Tuning an antibody against the exodeoxyribonuclease 7 small subunit

The starting design is an antibody Fv, with heavy (HC) and light (LC) variable domains, set against the largely helical exodeoxyribonuclease 7 small subunit from Chloroflexota. All structures and binding effects here are computed, and none is measured.

Target: MVKKKPKIEMSFEEAVEQLKTTTEELEQGKLSLDRAMELYENGMELATYCFELLNKAEIKIQEINVNHQIDLDKEE

Starting design: VH: QVQLVESGGGVVQPGRSLRLSCAASGFTFSVSYMHWVRQAPGKGLEWVAVITGNGEQTSYIESVKGRFTISRDNSKNTLYLQMNSLRVEDTAVYYCALDEGPFSPSDINWGQGTLVTVSS VL: DVVMTQSPLSLAVTLGQPASISCRSTQSLLHRFGYNALNWFQQRPGQSPRRLIYKATRRASGVPDRFSGSESGTDFTLKISRVEAEDVGLYYCMQSLELPLTFGQGTKVEIK

Numbering is sequential along each chain, and antibody residues are marked HC or LC. The first two HC loops cover the target from Ile8 to Thr21, with LC Leu99 also resting on Ile8. The third HC loop reaches target Arg35, Asn42 and Leu46, while LC lines an acidic helical face from Glu38 to Glu52. Each round mutates the incumbent, the best design so far.

Problem: What happens on changing HC serine 32 to glutamine?

Solution: Predicted affinity is lower. The serine, in the first loop, has no steady target contact, and the mutant cannot be placed reliably. Contacts offer no explanation.

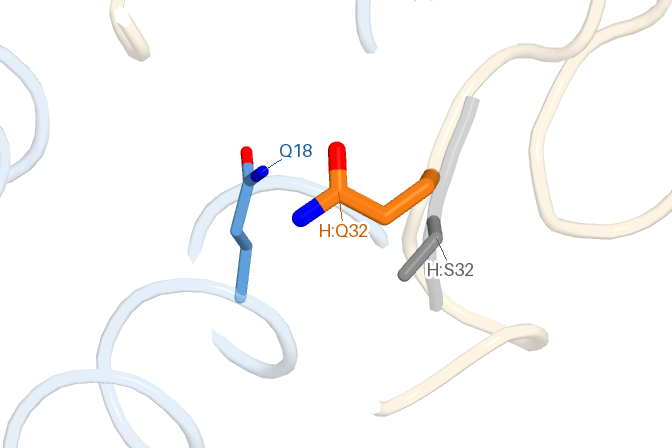
HC serine 32 to glutamine with target Gln18, showing the old side chain in gray, the new in orange and the target in blue. Here and below, any dashes link polar atoms that lie close in one sampled model; only those that persist from model to model count as bonds in the text.

Problem: How does HC phenylalanine 103 to isoleucine fare?

Solution: The two designs are about level by the score. This third-loop phenylalanine has no stable contact, whereas isoleucine rests on target Tyr49. LC Arg51 also nears target Arg35, a repulsion that may offset the packing.

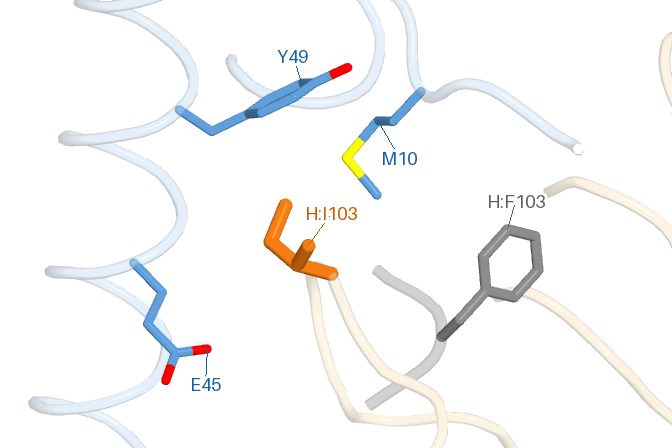
HC phenylalanine 103 to isoleucine with target Met10, Glu45 and Tyr49, the old binder overlaid on the new pose.

Problem: What follows from LC phenylalanine 33 to threonine?

Solution: The mutant underperforms in silico. The first-loop ring lies against target Glu45 and Thr48, and no dependable pose emerges without it. Small, polar threonine probably cannot cover that surface.

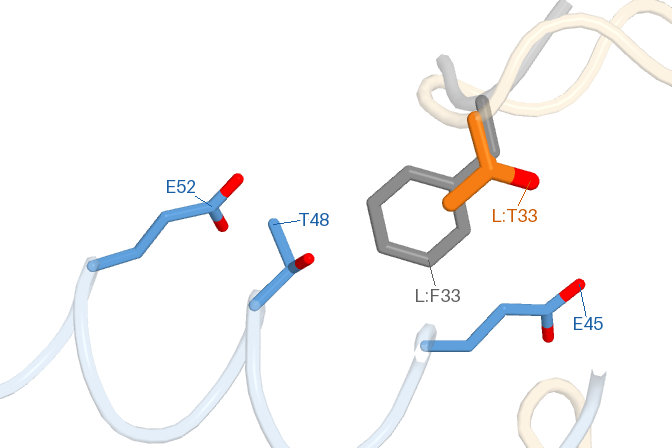
LC phenylalanine 33 to threonine, overlaid on the earlier pose, with target Glu45, Thr48 and Glu52.

Problem: What does LC serine 61 to glycine do?

Solution: Predicted affinity hardly moves. The second-loop serine only grazes target Ser32, Asp34 and Arg35, and glycine only brushes Glu38, so little seems at stake.

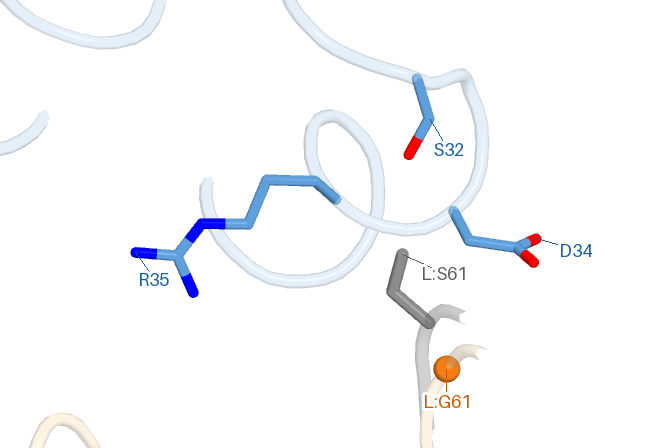
LC serine 61 to glycine with target Ser32, Asp34 and Arg35.

Problem: How does LC tyrosine 35 to isoleucine compare?

Solution: It is far inferior by the score. This first-loop tyrosine both packs against target Glu45 and hydrogen-bonds to it. The mutant's placement is uncertain, but isoleucine has neither a flat ring nor a hydroxyl, which likely explains the drop.

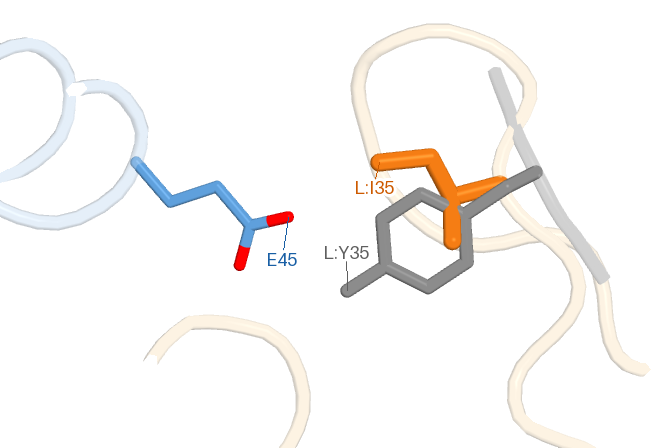
LC tyrosine 35 to isoleucine, overlaid on the earlier pose, with target Glu45.

Problem: What comes of HC threonine 52 to isoleucine?

Solution: Predicted affinity is much lower. The second-loop threonine nestles against target Ile8, while the mutant finds no convincing pose. A greasier neighbor might seem to suit Ile8, but the extra bulk or lost hydroxyl may spoil the fit.

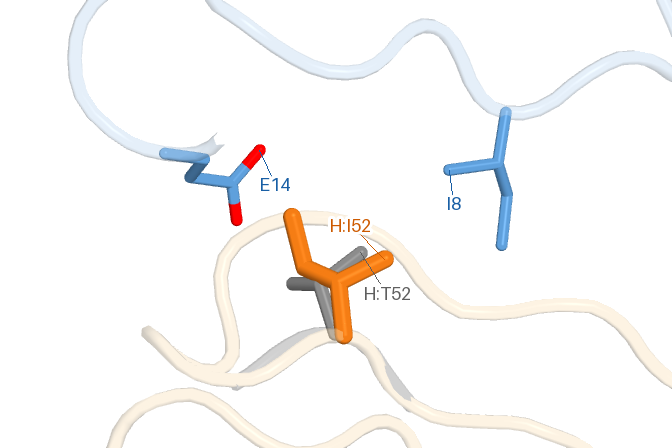
HC threonine 52 to isoleucine, overlaid on the earlier pose, with target Ile8 and Glu14.

Problem: What is the effect of HC glutamine 57 to methionine?

Solution: The design underperforms heavily in silico, and its pose is unreliable. Glutamine, in the second loop, leans on target Ile8 and hydrogen-bonds to the Glu9 backbone. Methionine has similar reach but no amide to make that bond.

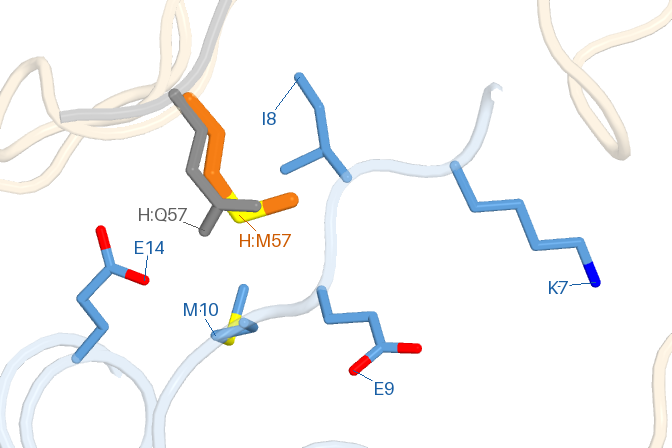
HC glutamine 57 to methionine, overlaid on the earlier pose, with target Lys7 through Met10 and Glu14.

Problem: And HC glutamine 57 to tyrosine?

Solution: Predicted affinity is again far lower, with no trustworthy pose. Tyrosine can donate a hydrogen bond, but from the end of a bulky, rigid ring. Both results suggest that target Ile8 and Glu9 call for glutamine's particular shape and polarity.

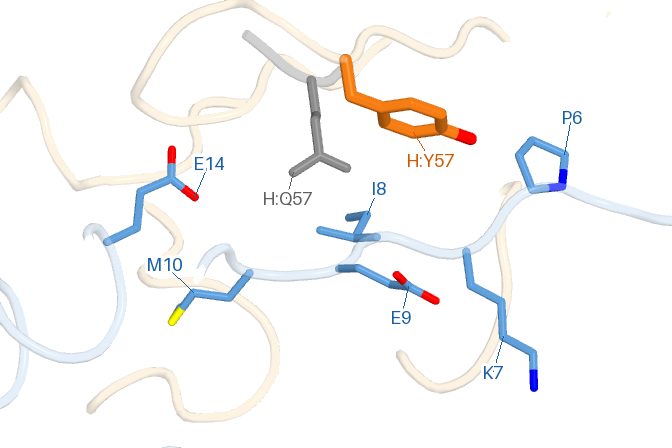
HC glutamine 57 to tyrosine with target Pro6 through Met10 and Glu14.

Problem: Where does LC arginine 32 to glutamine leave the design?

Solution: It is inferior by the score. The first-loop arginine forms a salt bridge with target Glu52, which shorter, neutral glutamine scarcely reaches. Losing the charge pair is the likely cost.

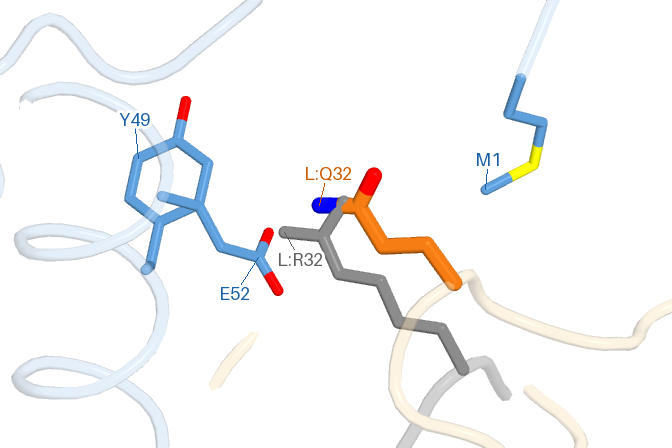
LC arginine 32 to glutamine with target Met1, Tyr49 and Glu52.

Problem: How does HC serine 106 to arginine turn out?

Solution: It roughly ties the incumbent in silico. The third-loop serine hydrogen-bonds to target Asn42. Arginine instead packs against Asn42 and Glu38 and bonds to the Glu38 backbone, while HC Pro102 gains contact with target Met10. However, the new charge sits near target Arg35, perhaps cancelling those gains.

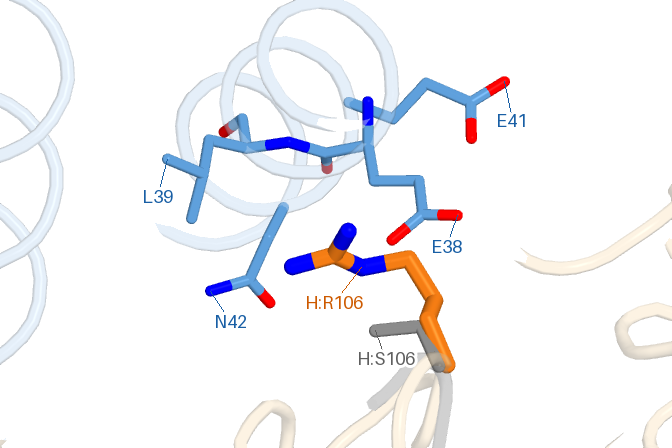
HC serine 106 to arginine with target Glu38, Leu39, Glu41 and Asn42.

Problem: What results from LC arginine 58 to tyrosine?

Solution: Much lower predicted affinity. This second-loop arginine makes a salt bridge with target Glu41, and the mutant cannot be positioned with confidence. A neutral ring is presumably a poor substitute on so acidic a face.

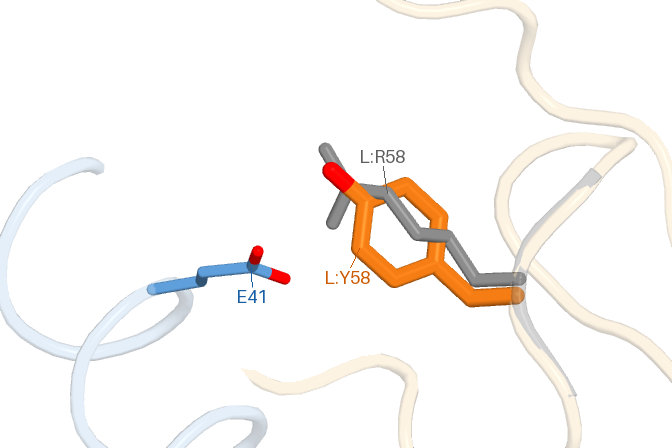
LC arginine 58 to tyrosine, overlaid on the earlier pose, with target Glu41.

Problem: What happens with HC aspartate 99 to serine?

Solution: The mutant outperforms the starting design in silico and becomes the incumbent. Neither side chain at this third-loop position steadily touches the target, though LC Leu99 gains packing against target Lys7. The benefit is probably indirect, through loop shape or reduced negative charge near an acidic target.

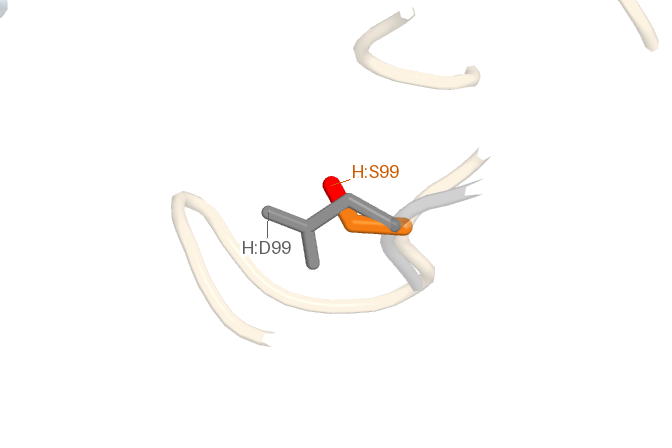
HC aspartate 99 to serine, with no target residue near enough to draw.

Problem: With HC Ser99 in place, how does HC serine 32 to glutamine fare?

Solution: This time predicted affinity is essentially unchanged. Neither residue holds a target contact. The earlier penalty may depend on the surrounding sequence, though contacts do not show how.

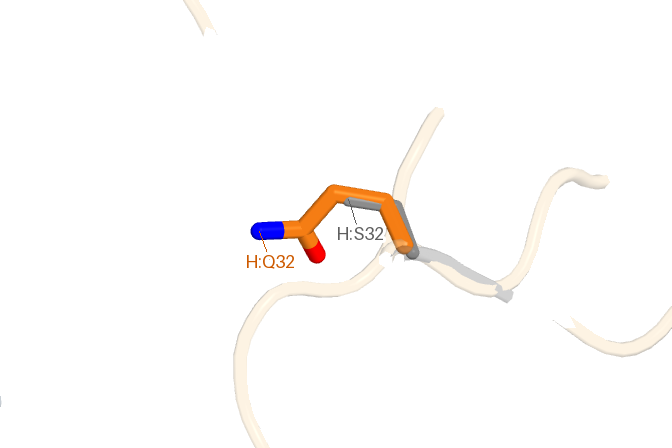
HC serine 32 to glutamine, with no target residue in drawing range.

Problem: What does LC leucine 99 to valine do?

Solution: It underperforms in silico. Leucine, in the third loop, packs against target Lys7 and Ile8. Valine merely skims Lys7, and HC Thr52 loses its contact with Ile8 too, so the shorter side chain seems to loosen the whole patch.

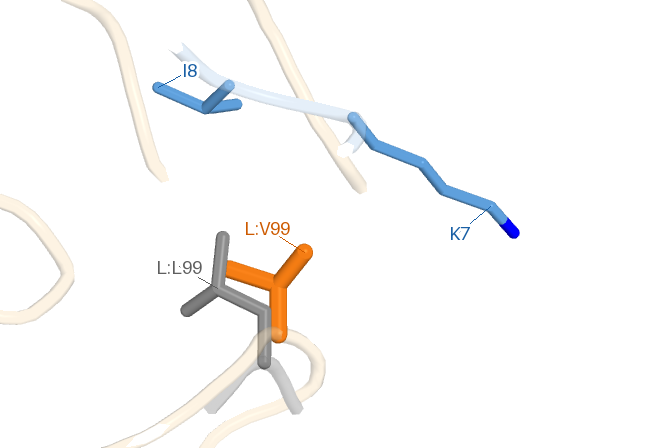
LC leucine 99 to valine with target Lys7 and Ile8.

Problem: What about LC leucine 99 to methionine?

Solution: This too is inferior by the score. Methionine is longer, yet only glances off target Ile8 and gives up the packing on Lys7. Taken with valine, it suggests that leucine's branched tip matters beyond simple hydrophobicity.

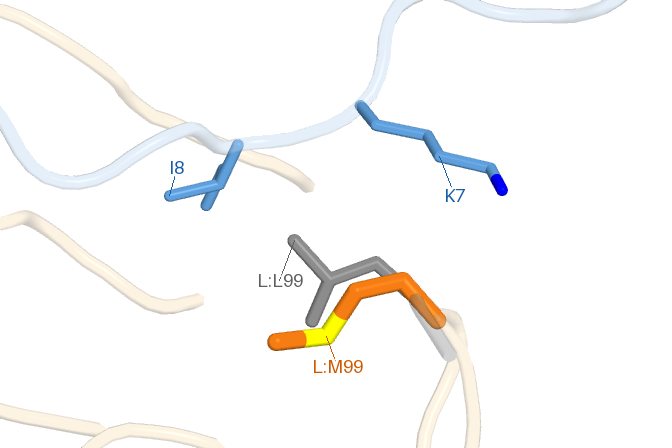
LC leucine 99 to methionine with target Lys7 and Ile8.

Problem: What follows from HC aspartate 107 to phenylalanine?

Solution: Predicted affinity is much higher, and the mutant becomes the incumbent, keeping HC Ser99. This third-loop aspartate paired with target Arg35 in the starting design, but in the outgoing incumbent it sits near the like charge of Glu38. Phenylalanine makes no steady target contact, so relief of repulsion is a plausible cause. The loop may also resettle, since HC Pro102 gains packing on target Asn42, although HC Glu100 now approaches the similarly charged target Glu25.

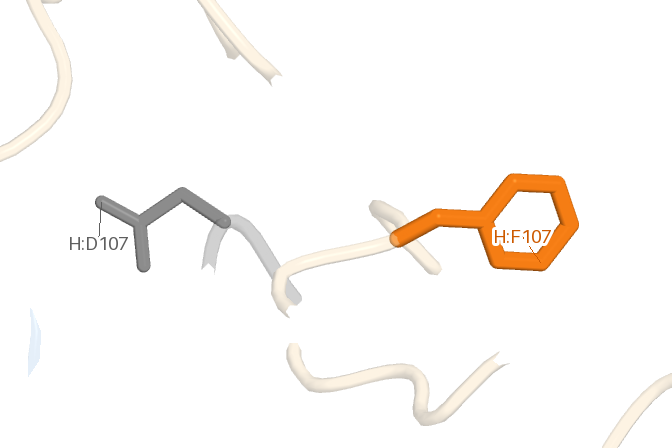
HC aspartate 107 to phenylalanine, the old binder overlaid on the new pose, with no target residue near enough to draw.

Problem: How does HC phenylalanine 103 to methionine compare?

Solution: The score shows no real difference. In this incumbent the ring lies across target Glu45, Leu46 and Tyr49. Methionine keeps only Tyr49, while HC Thr28 picks up target Thr21. As with isoleucine earlier, another nonpolar side chain appears adequate.

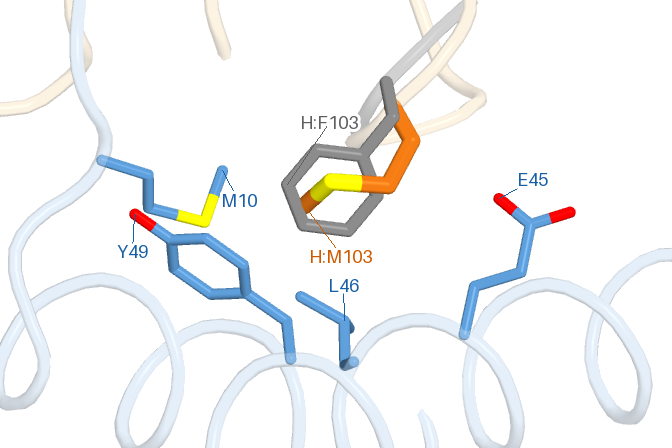
HC phenylalanine 103 to methionine with target Met10, Glu45, Leu46 and Tyr49.

Problem: And HC phenylalanine 103 to tyrosine?

Solution: Predicted affinity is lower. Like methionine, tyrosine keeps only target Tyr49 while HC Thr28 gains Thr21, but here LC Leu99 also loses target Lys7. That loss, or a poorly accommodated hydroxyl, may account for the difference.

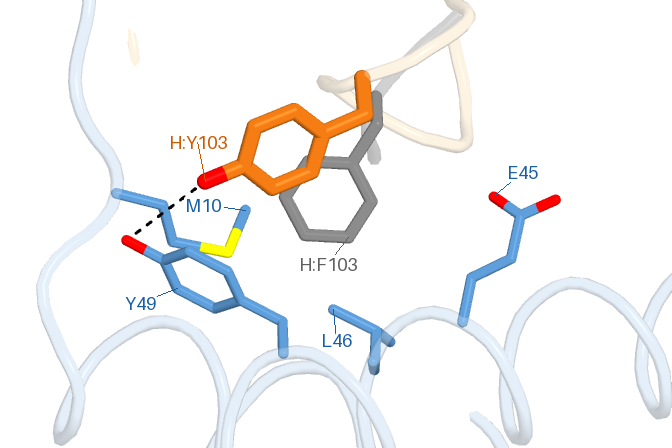
HC phenylalanine 103 to tyrosine with target Met10, Glu45, Leu46 and Tyr49.

The best design overall carries HC aspartate 99 to serine and HC aspartate 107 to phenylalanine. It is far superior to the starting design by the score, though its modelled interface is only moderately certain.

Final design: VH: QVQLVESGGGVVQPGRSLRLSCAASGFTFSVSYMHWVRQAPGKGLEWVAVITGNGEQTSYIESVKGRFTISRDNSKNTLYLQMNSLRVEDTAVYYCALSEGPFSPSFINWGQGTLVTVSS VL: DVVMTQSPLSLAVTLGQPASISCRSTQSLLHRFGYNALNWFQQRPGQSPRRLIYKATRRASGVPDRFSGSESGTDFTLKISRVEAEDVGLYYCMQSLELPLTFGQGTKVEIK

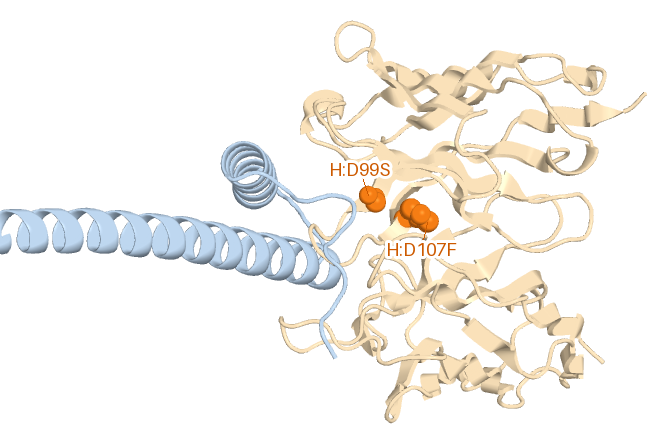
The final complex, with the target pale blue, the binder pale orange and side chains changed from the start as orange spheres.

For this target, the predictions favor positive and aromatic side chains along the acidic helix: LC Arg58 facing Glu41, LC Arg32 facing Glu52, and LC Tyr35 and Phe33 covering Glu45 and Thr48. LC Arg51 and Lys55 also form salt bridges there, but go untested. Around target Lys7 to Glu9, the predictions favor an exact fit from compact HC Thr52, the amide of HC Gln57 and branched LC Leu99.

The third HC loop is more forgiving. HC position 103 accepts several nonpolar residues beside target Tyr49, though tyrosine lowers predicted affinity. Both computed gains come from replacing aspartates in this loop with neutral residues that make no steady target contact, while HC Glu100 still pairs with target Arg35. The predictions argue against surplus negative charge in that loop, removing the LC arginines or rings from the acidic face, and reshaping the side chains around target Ile8.